Interviewer: The target is a gliding motility regulatory protein from Variovorax, possibly one domain of it: MTNEPPSSAQQQRKLRVLLVEDDADTLATTLGLLEAMGHWATGVRSAEAAIARFFEGAFDIVMVDIGLPALSGRDFAERLLRDHRVPIVFVTGQAEPAEAMPGTEWLRKPYAVEQLAEVLERSTAQ

The starting binder is this nanobody: ELQLVESGGGLVQAGGSLTVSCAASGFTISDGPSGWSRQAPGKERELVAYIDVLGEPHYEDTVKGRFTISRDNAKNTLYLQMNSLKPEDTAMYYCARGDVDDYIKSYWGQGTQVTVSG

Predicted complex (target, then binder):
């Protein structure tokens, strides 16, 4: 008996996600959600570690906590967008920024799995 | 001053093997992530493989098991060994290395052509 996924109802695009989150429990939980959705997720706990792991073309989307310690997620995102065209989702418990960066989306904590799925779909659609 | 020079491309028959090389000068290849991307005619450039700062290799799914990335730090050179080549592997292959001083910026070579016939 062969169990094939439905061709018409199931998302076929598997994303390579770089997740930057300094809280270990949140990181682990979010990685689990991304993998349950069928994505490859790589998690790091600082912007510095993200820089060491990033390579052009290796990731389809970057999810970054805007309030990272040392190098802020905002500073990391600005640097990344200067030289690359990768979608970025800011994950934050804070209010929206006064001015949005082009090419970025917001995901406010706490969020439901459906909200995560929607932002990933919206951010990587063409 | 800073240069990446690819070499070793050529024409090879399907099922064959080829190794491309990338010699770095003006900086140390292992001080940042480094890797190979490719661009076929009419397509966007896509990642093939890279080595991160921790020294771990990573591969695109379509090349896993067929391609091996490595580097020789004494020669300041990055390699891509390509086995079981397919016509779909035909592309210009580019070497790149991330700039540790500008964090995310990448340096790119001029590319070396790999053509797989048959």
């Amino acid at each position: 008996m062969t169990n094939e996924p439905p061709s018409s109802a199931q998302q076929q695009r598997k994303l390579r996600v770089l997740l930057v989150e300094d809280d270990a429990d949140t990181l682990a939980t979010t990685l689990g959600l991304l993998e349950a959705m069928g994505h490859w997720a790589t998690g790091v706990r600082s912007a510095e570690a993200a820089i060491a792991r990033f390579f052009e073309g290796a990731f389809d989307i970057v999810m970054v906590d805007i309030g990272l310690p040392a190098l802020s997620g905002r500073d990391f995102a600005e640097r990344l967008l200067r030289d690359h065209r990768v979608p970025i989702v800011f994950v934050t418990g804070q209010a929206e920024p006064a001015e949005a960066m082009p090419g970025t989306e917001w995901l406010r904590k706490p969020y439901a799995v459906e909200q995560l799925a929607e932002v990933l779909e919206r951010s990587t659609a063409q | 001053e800073l240069q990446l020079v690819e070499s070793g491309g050529g024409l090879v028959q399907a099922g064959g093997s080829l190794t491309v090389s990338c010699a770095a000068s003006g900086f140390t290849i292992s001080d940042g992530p480094s890797g190979w991307s490719r661009q076929a005619p009419g397509k966007e450039r896509e990642l093939v493989a890279y080595i991160d700062v921790l020294g771990e290799p990573h591969y695109e799914d379509t090349v896993k098991g067929r391609f091996t990335i490595s580097r020789d730090n004494a020669k300041n050179t990055l390699y891509l060994q390509m086995n079981s080549l397919k016509p779909e592997d035909t592309a210009m292959y580019y070497c790149a290395r991330g700039d540790v001083d500008d964090y995310i910026k990448s340096y790119w070579g001029q590319g070396t052509q790999v053509t797989v016939s048959g």

Where do they meet?

Designer: Target Phe55 lies against binder Pro33, Leu47, Tyr50 and Ala96, while the binder's CDR3 loop reaches target Phe54, Leu80 and Arg82. Numbering is sequential along each chain. Every structure and change in binding here is a prediction, not a measurement. Each candidate is compared with the baseline, the best design so far.

Interviewer: Binder Asp102 forms a salt bridge with target Arg82, close to target Asp83. What does D102G do?

Designer: It is predicted to improve binding and becomes the baseline. Gly102 only grazes target Arg79, and binder Tyr103 leaves target Ile51. Relief of repulsion from Asp83, or a freer backbone, may outweigh the lost bridge.

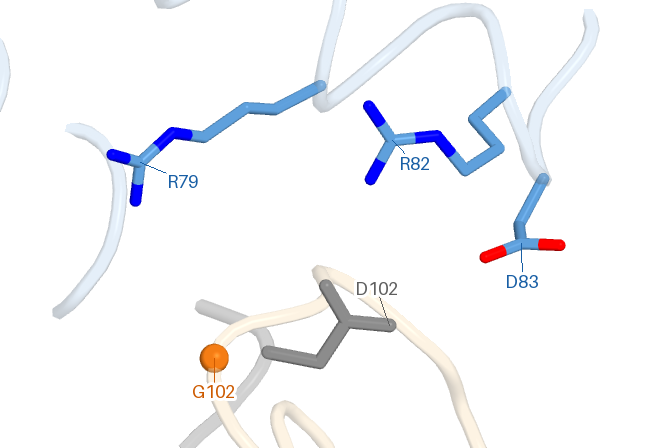
D102G, with the old side chain gray, the new residue orange, and target Arg79, Arg82 and Asp83 blue. Throughout, dashed lines are the polar contacts of just the one model drawn; the discussion ignores those that don't recur across predictions.

Interviewer: And D52G with S106K? Binder Asp52 pairs with target Arg53, and binder Ser106 hydrogen-bonds to target Glu56.

Designer: Predicted binding is far weaker, with no reliable placement of the binder. Losing either polar interaction could be responsible.

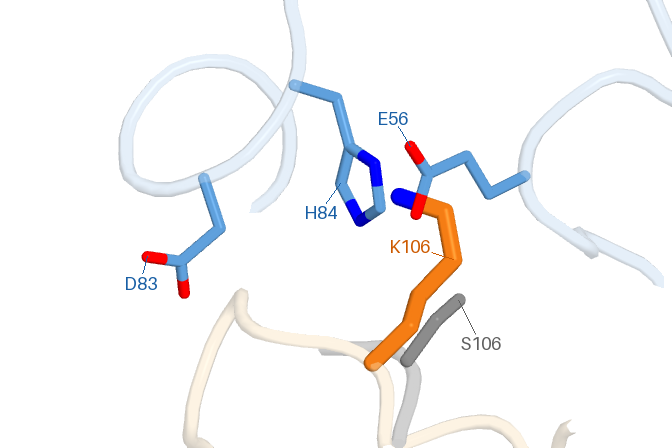
S106K, laid onto the baseline pose, near target Glu56, Asp83 and His84.

Interviewer: What about G102L and S106N, at the light contact with target Arg79 and the bond to target Glu56?

Designer: That candidate scores below the baseline, and its pose is uncertain. Leucine may restrict the loop, or asparagine may fit Glu56 less well than serine.

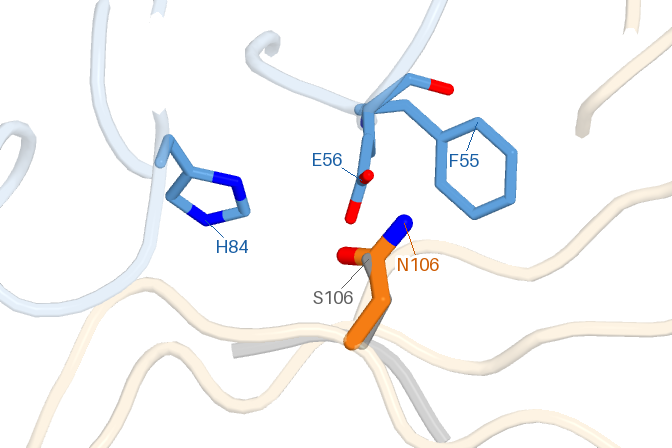
S106N with target Phe55, Glu56 and His84.

Interviewer: Take P33W, I104W and S106H. The proline rests on target Phe55, the isoleucine fills a pocket including target Phe54, Phe76 and Leu80, and the serine bonds to target Glu56.

Designer: Together they are far inferior by the score. No convincing complex emerges, perhaps because the larger rings crowd the interface.

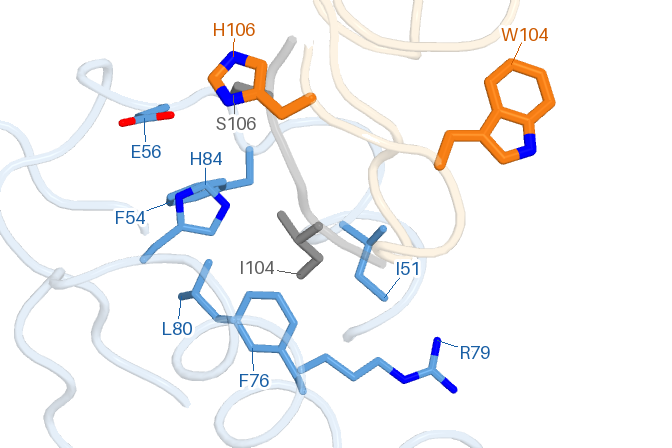
I104W and S106H, overlaid on the baseline pose, with target Phe54, Glu56, Phe76 and Leu80.

Interviewer: How does P33I fare alone, at that contact with target Phe55?

Designer: It is predicted to impair binding greatly, leaving the pose unresolved. Proline's compact, rigid ring probably shapes CDR1 against Phe55.

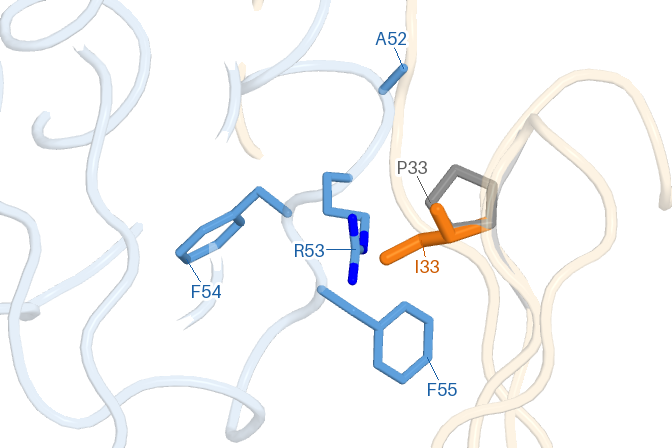
P33I on the baseline pose, beside target Phe54 and Phe55.

Interviewer: Binder Gly35 just brushes target Phe55. What happens with G35A?

Designer: It scores far below the baseline, without a dependable pose. There may be no room for even a methyl group.

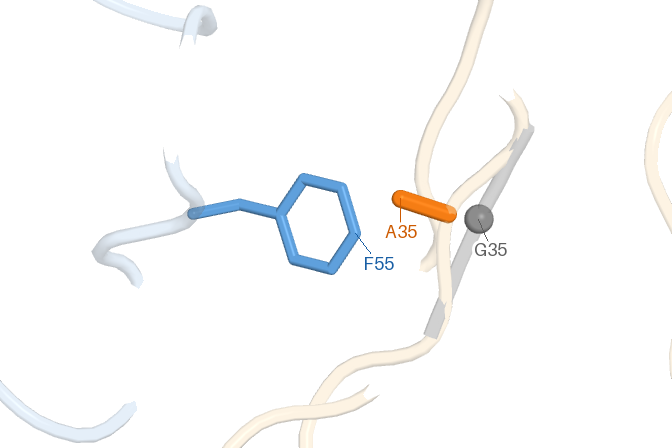
G35A, superimposed on the baseline pose, with target Phe55.

Interviewer: Consider S34D, V53I and G98P. The serine and glycine skim target Phe55, and the valine leans on target Ala52.

Designer: The set is predicted to be very harmful, and no trustworthy arrangement results. Charge near Phe55 or a stiffened CDR3 could be the cause, but nothing separates the replacements.

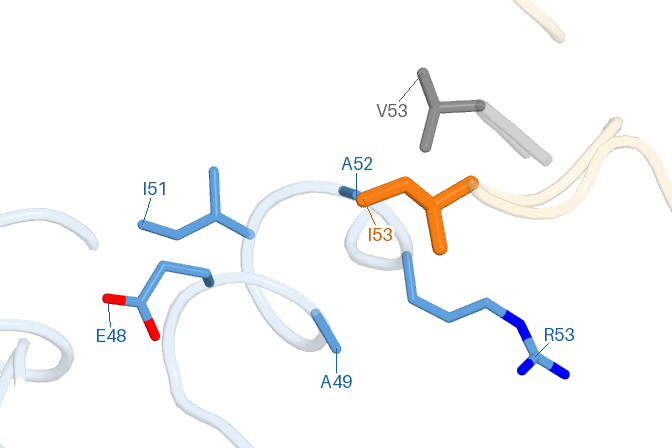
V53I on the baseline pose, near target Ile51, Ala52 and Arg53.

Interviewer: And P33Y, exchanging the proline against target Phe55 for an aromatic ring?

Designer: Predicted binding is much weaker, with no settled pose. As with isoleucine, extra surface apparently cannot substitute for proline's shape.

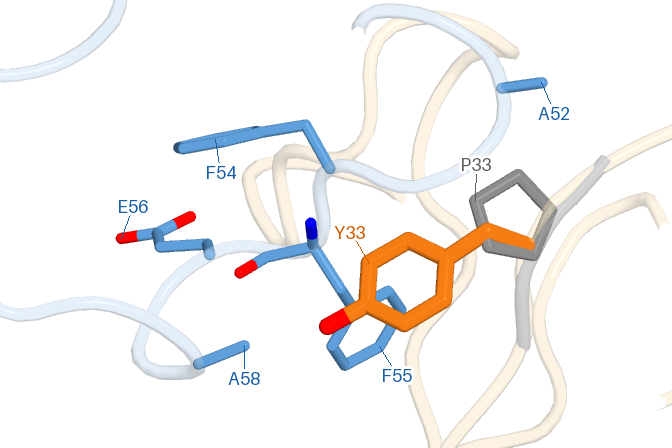
P33Y, laid onto the baseline pose, with target Phe54, Phe55 and Glu56.

Interviewer: Binder Lys105 lies against target Asp83. What does K105N do?

Designer: It is far inferior by the score, and its placement is unclear. Lysine's positive charge may suit this acidic neighbor, though the contact alone hardly explains so large an effect.

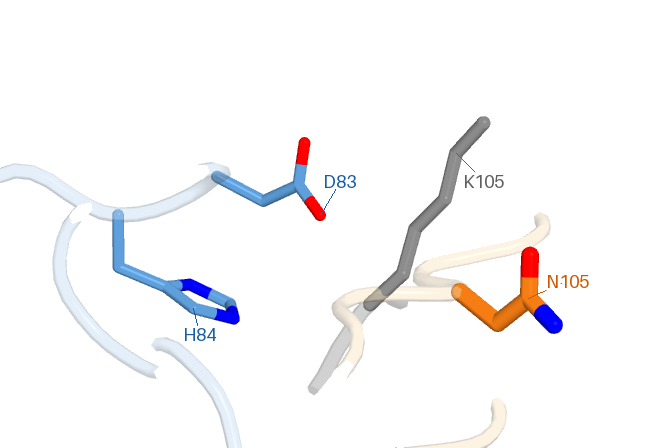
K105N on the baseline pose, beside target Asp83 and His84.

Interviewer: What of P33F with R97Y? Both original residues meet target Phe55, the arginine only faintly.

Designer: The pair scores far below the baseline and lacks a credible pose. That fits a preference for binder Pro33, although R97Y may contribute.

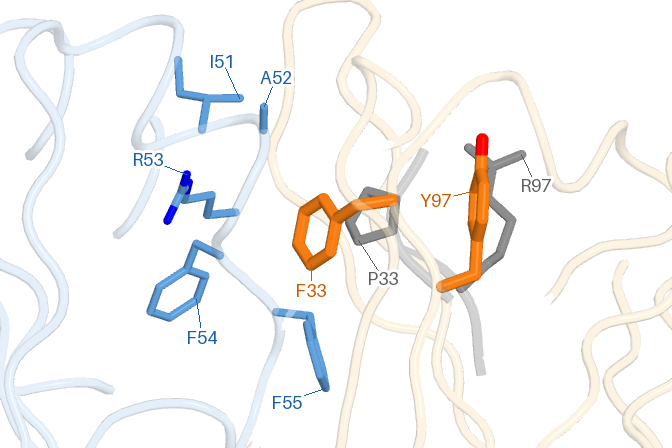
P33F and R97Y with target Ile51, Phe54 and Phe55.

Interviewer: How about S34Q, Y50A and V53A? The serine grazes target Phe55 and the valine touches target Ala52. The tyrosine contacts target Phe55 and Ala58 and hydrogen-bonds to target Arg53's backbone.

Designer: They are predicted to impair binding severely, with no reliable complex. Removing the tyrosine's ring and hydroxyl is a plausible cause, though not an isolated one.

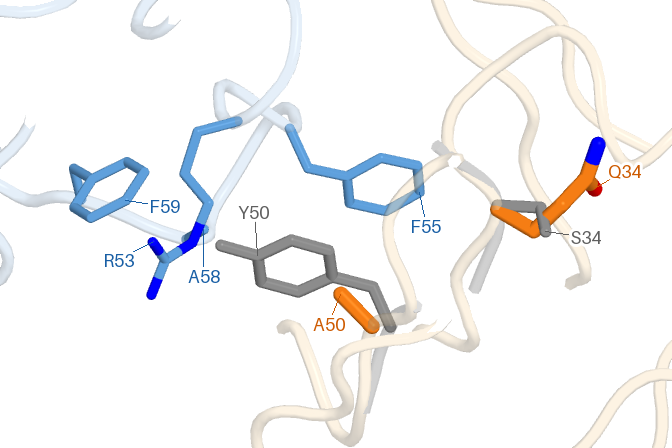
Y50A and S34Q, overlaid on the baseline pose, with target Arg53, Phe55 and Ala58.

Interviewer: Take V53L, H58Y and Y103W. The valine touches target Ala52, the histidine hydrogen-bonds to target Arg53, and the tyrosine rests on target Arg82.

Designer: This candidate is far superior by the score and becomes the baseline. Leu53 keeps the Ala52 contact and adds a hydrogen bond between their backbones. Tyr58 bonds to Arg53 and lies against both it and target Trp40, while Trp103 stays on Arg82. Binder Pro33 also reaches target Phe54, and binder Trp108 bonds to target Glu56. A closer CDR2 fit may explain the gain, but the credit belongs to the set.

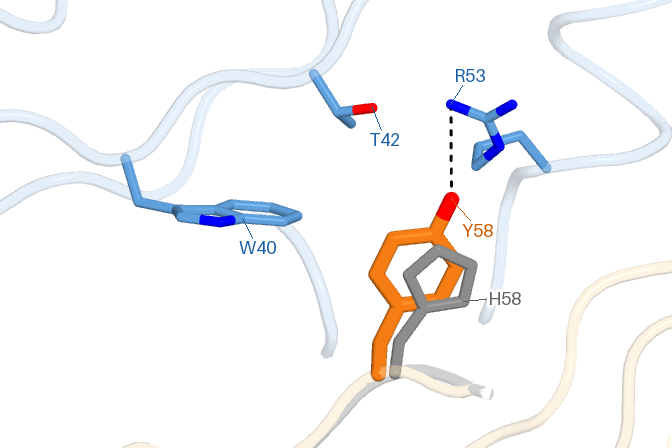
H58Y with target Trp40, Thr42 and Arg53.

Interviewer: And G35A, G102P and S106F? The glycines brush target Phe55 and Arg79 respectively, and the serine bonds to target Glu56.

Designer: Predicted binding is far weaker. Ala35 presses on Phe55, Pro102's backbone bonds to Arg79, and Phe106 spreads across target Phe54, Phe55, Glu56 and His84. However, Glu56 loses its hydrogen bonds from binder Ser106 and Trp108, and binder Ile104 leaves target Phe76. Added bulk seems to displace better interactions.

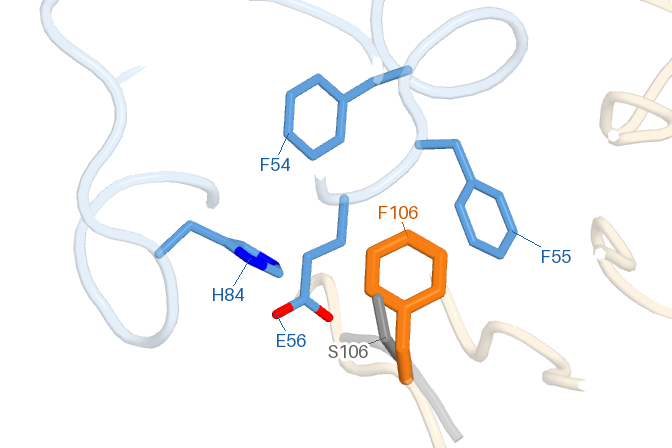
S106F among target Phe54, Phe55, Glu56 and His84.

Interviewer: What about W103Y with I104L? The tryptophan lies on target Arg82, and the isoleucine occupies the hydrophobic pocket.

Designer: The pair is predicted to be helpful and is carried forward. Tyr103 contacts target Arg79 as well as Arg82. Leu104 stays in the pocket and keeps the backbone bond to target His84, though it no longer packs against that residue. Binder Asp99 takes over from Val100 against target Ile51. The loop may sit more comfortably, but these contacts offer no clear explanation.

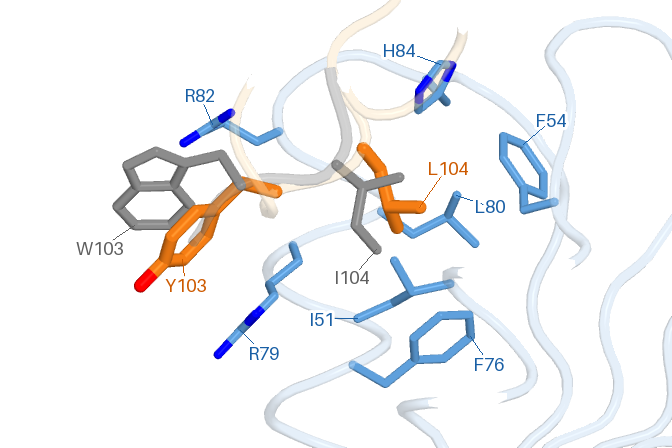
I104L and W103Y with target Phe54, Phe76, Arg79, Leu80 and Arg82.

Interviewer: Consider Y58H, Y103T and L104I. Binder Tyr58 meets target Trp40 and Arg53, binder Tyr103 meets target Arg79 and Arg82, and the leucine fills the pocket.

Designer: That scores far below the baseline. His58 makes no lasting contact and Thr103 only skims Arg79, although Ile104 still fills the pocket. Binder Tyr50, Asp61 and Trp108 lose polar links to target Arg53, Lys14 and Glu56 respectively. The tyrosines may support the wider interface, but their effects are not separated from that of L104I.

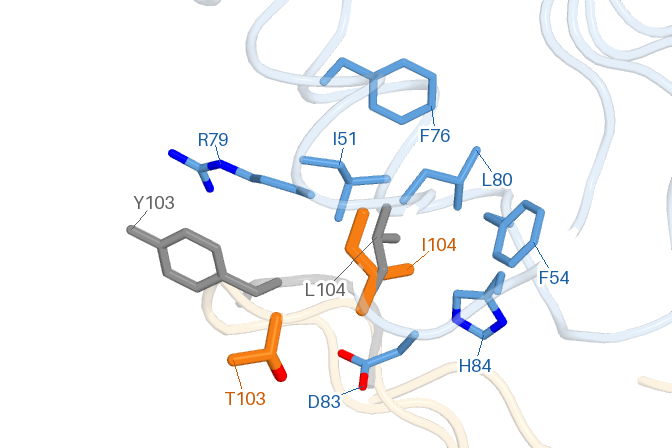
L104I and Y103T with target Phe54, Phe76, Arg79 and Leu80.

Interviewer: How do G35F, P57R and K105D fare? The glycine grazes target Phe55, the proline has no regular partner, and the lysine now only brushes target Asp83.

Designer: They are predicted to be very harmful, leaving the pose undetermined. Crowding at Phe55 and repulsion from Asp83 would both fit the earlier single replacements.

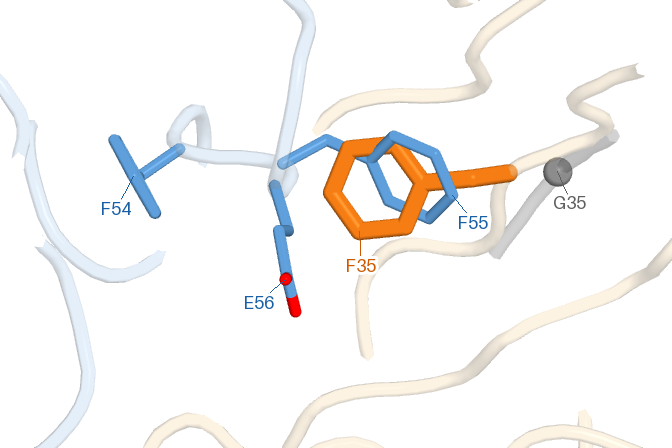
G35F on the baseline pose, with target Phe54, Phe55 and Glu56.

Interviewer: And D52P, Y59F and G102S? The aspartate pairs with target Arg53, the tyrosine has no persistent contact, and the glycine's backbone now bonds to target Arg79.

Designer: The candidate is far inferior by the score, and the binder shifts. Pro52 touches Arg53 without a salt bridge, Phe59 remains unengaged, and Ser102 merely grazes Arg79. Binder Leu54 gains a backbone bond to Arg53, but binder Tyr58 loses hold of that arginine. The missing charge pair may matter, as may glycine's lost flexibility.

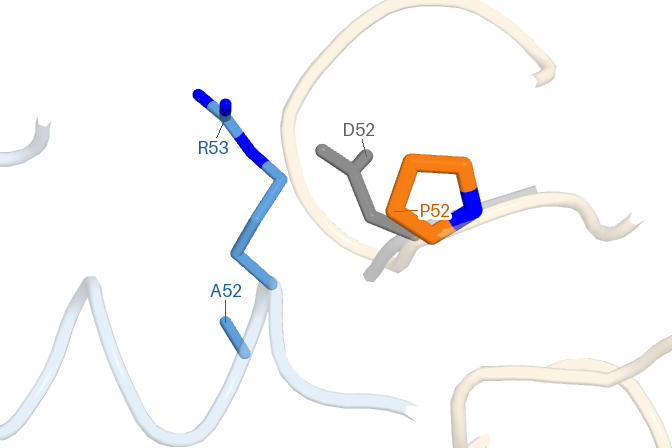
D52P beside target Ala52 and Arg53.

Interviewer: Which design ranks highest overall?

Designer: The one carrying V53L, H58Y, D102G and I104L, with far stronger predicted binding than the start: ELQLVESGGGLVQAGGSLTVSCAASGFTISDGPSGWSRQAPGKERELVAYIDLLGEPYYEDTVKGRFTISRDNAKNTLYLQMNSLKPEDTAMYYCARGDVDGYLKSYWGQGTQVTVSG

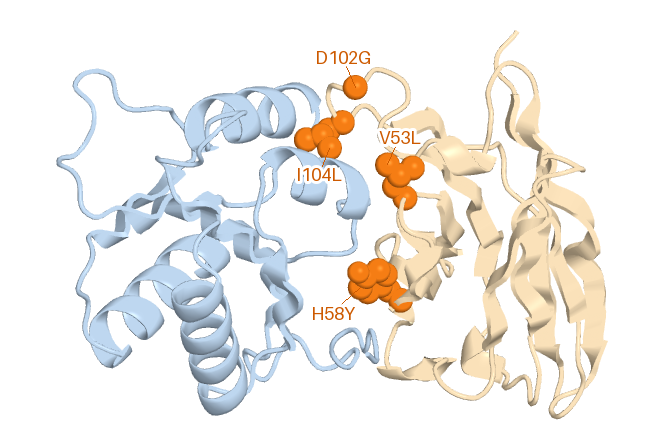
The final complex, with the target pale blue, the binder pale orange, and side chains differing from the start as orange spheres.

Interviewer: What does this target want from a binder?

Designer: The predictions favor a close fit around target Phe55, with compact Pro33 and Gly35 and aromatic Tyr50 on the binder. Target Arg53 suits an acid at binder position 52 and a tyrosine at 58, with leucine at 53 against target Ala52.

In CDR3, they favor glycine at 102, an aromatic ring at 103 against the target's arginines, and leucine at 104 in the hydrophobic pocket. They also favor lysine at 105 near target Asp83 and a small hydrogen-bonding residue at 106 for target Glu56. They argue against bulk at binder positions 33, 35 and 106, and against removing the charges at 52 and 105. Only the preferences at 33, 35, 102 and 105 rest on single replacements; the others are inferred from combinations.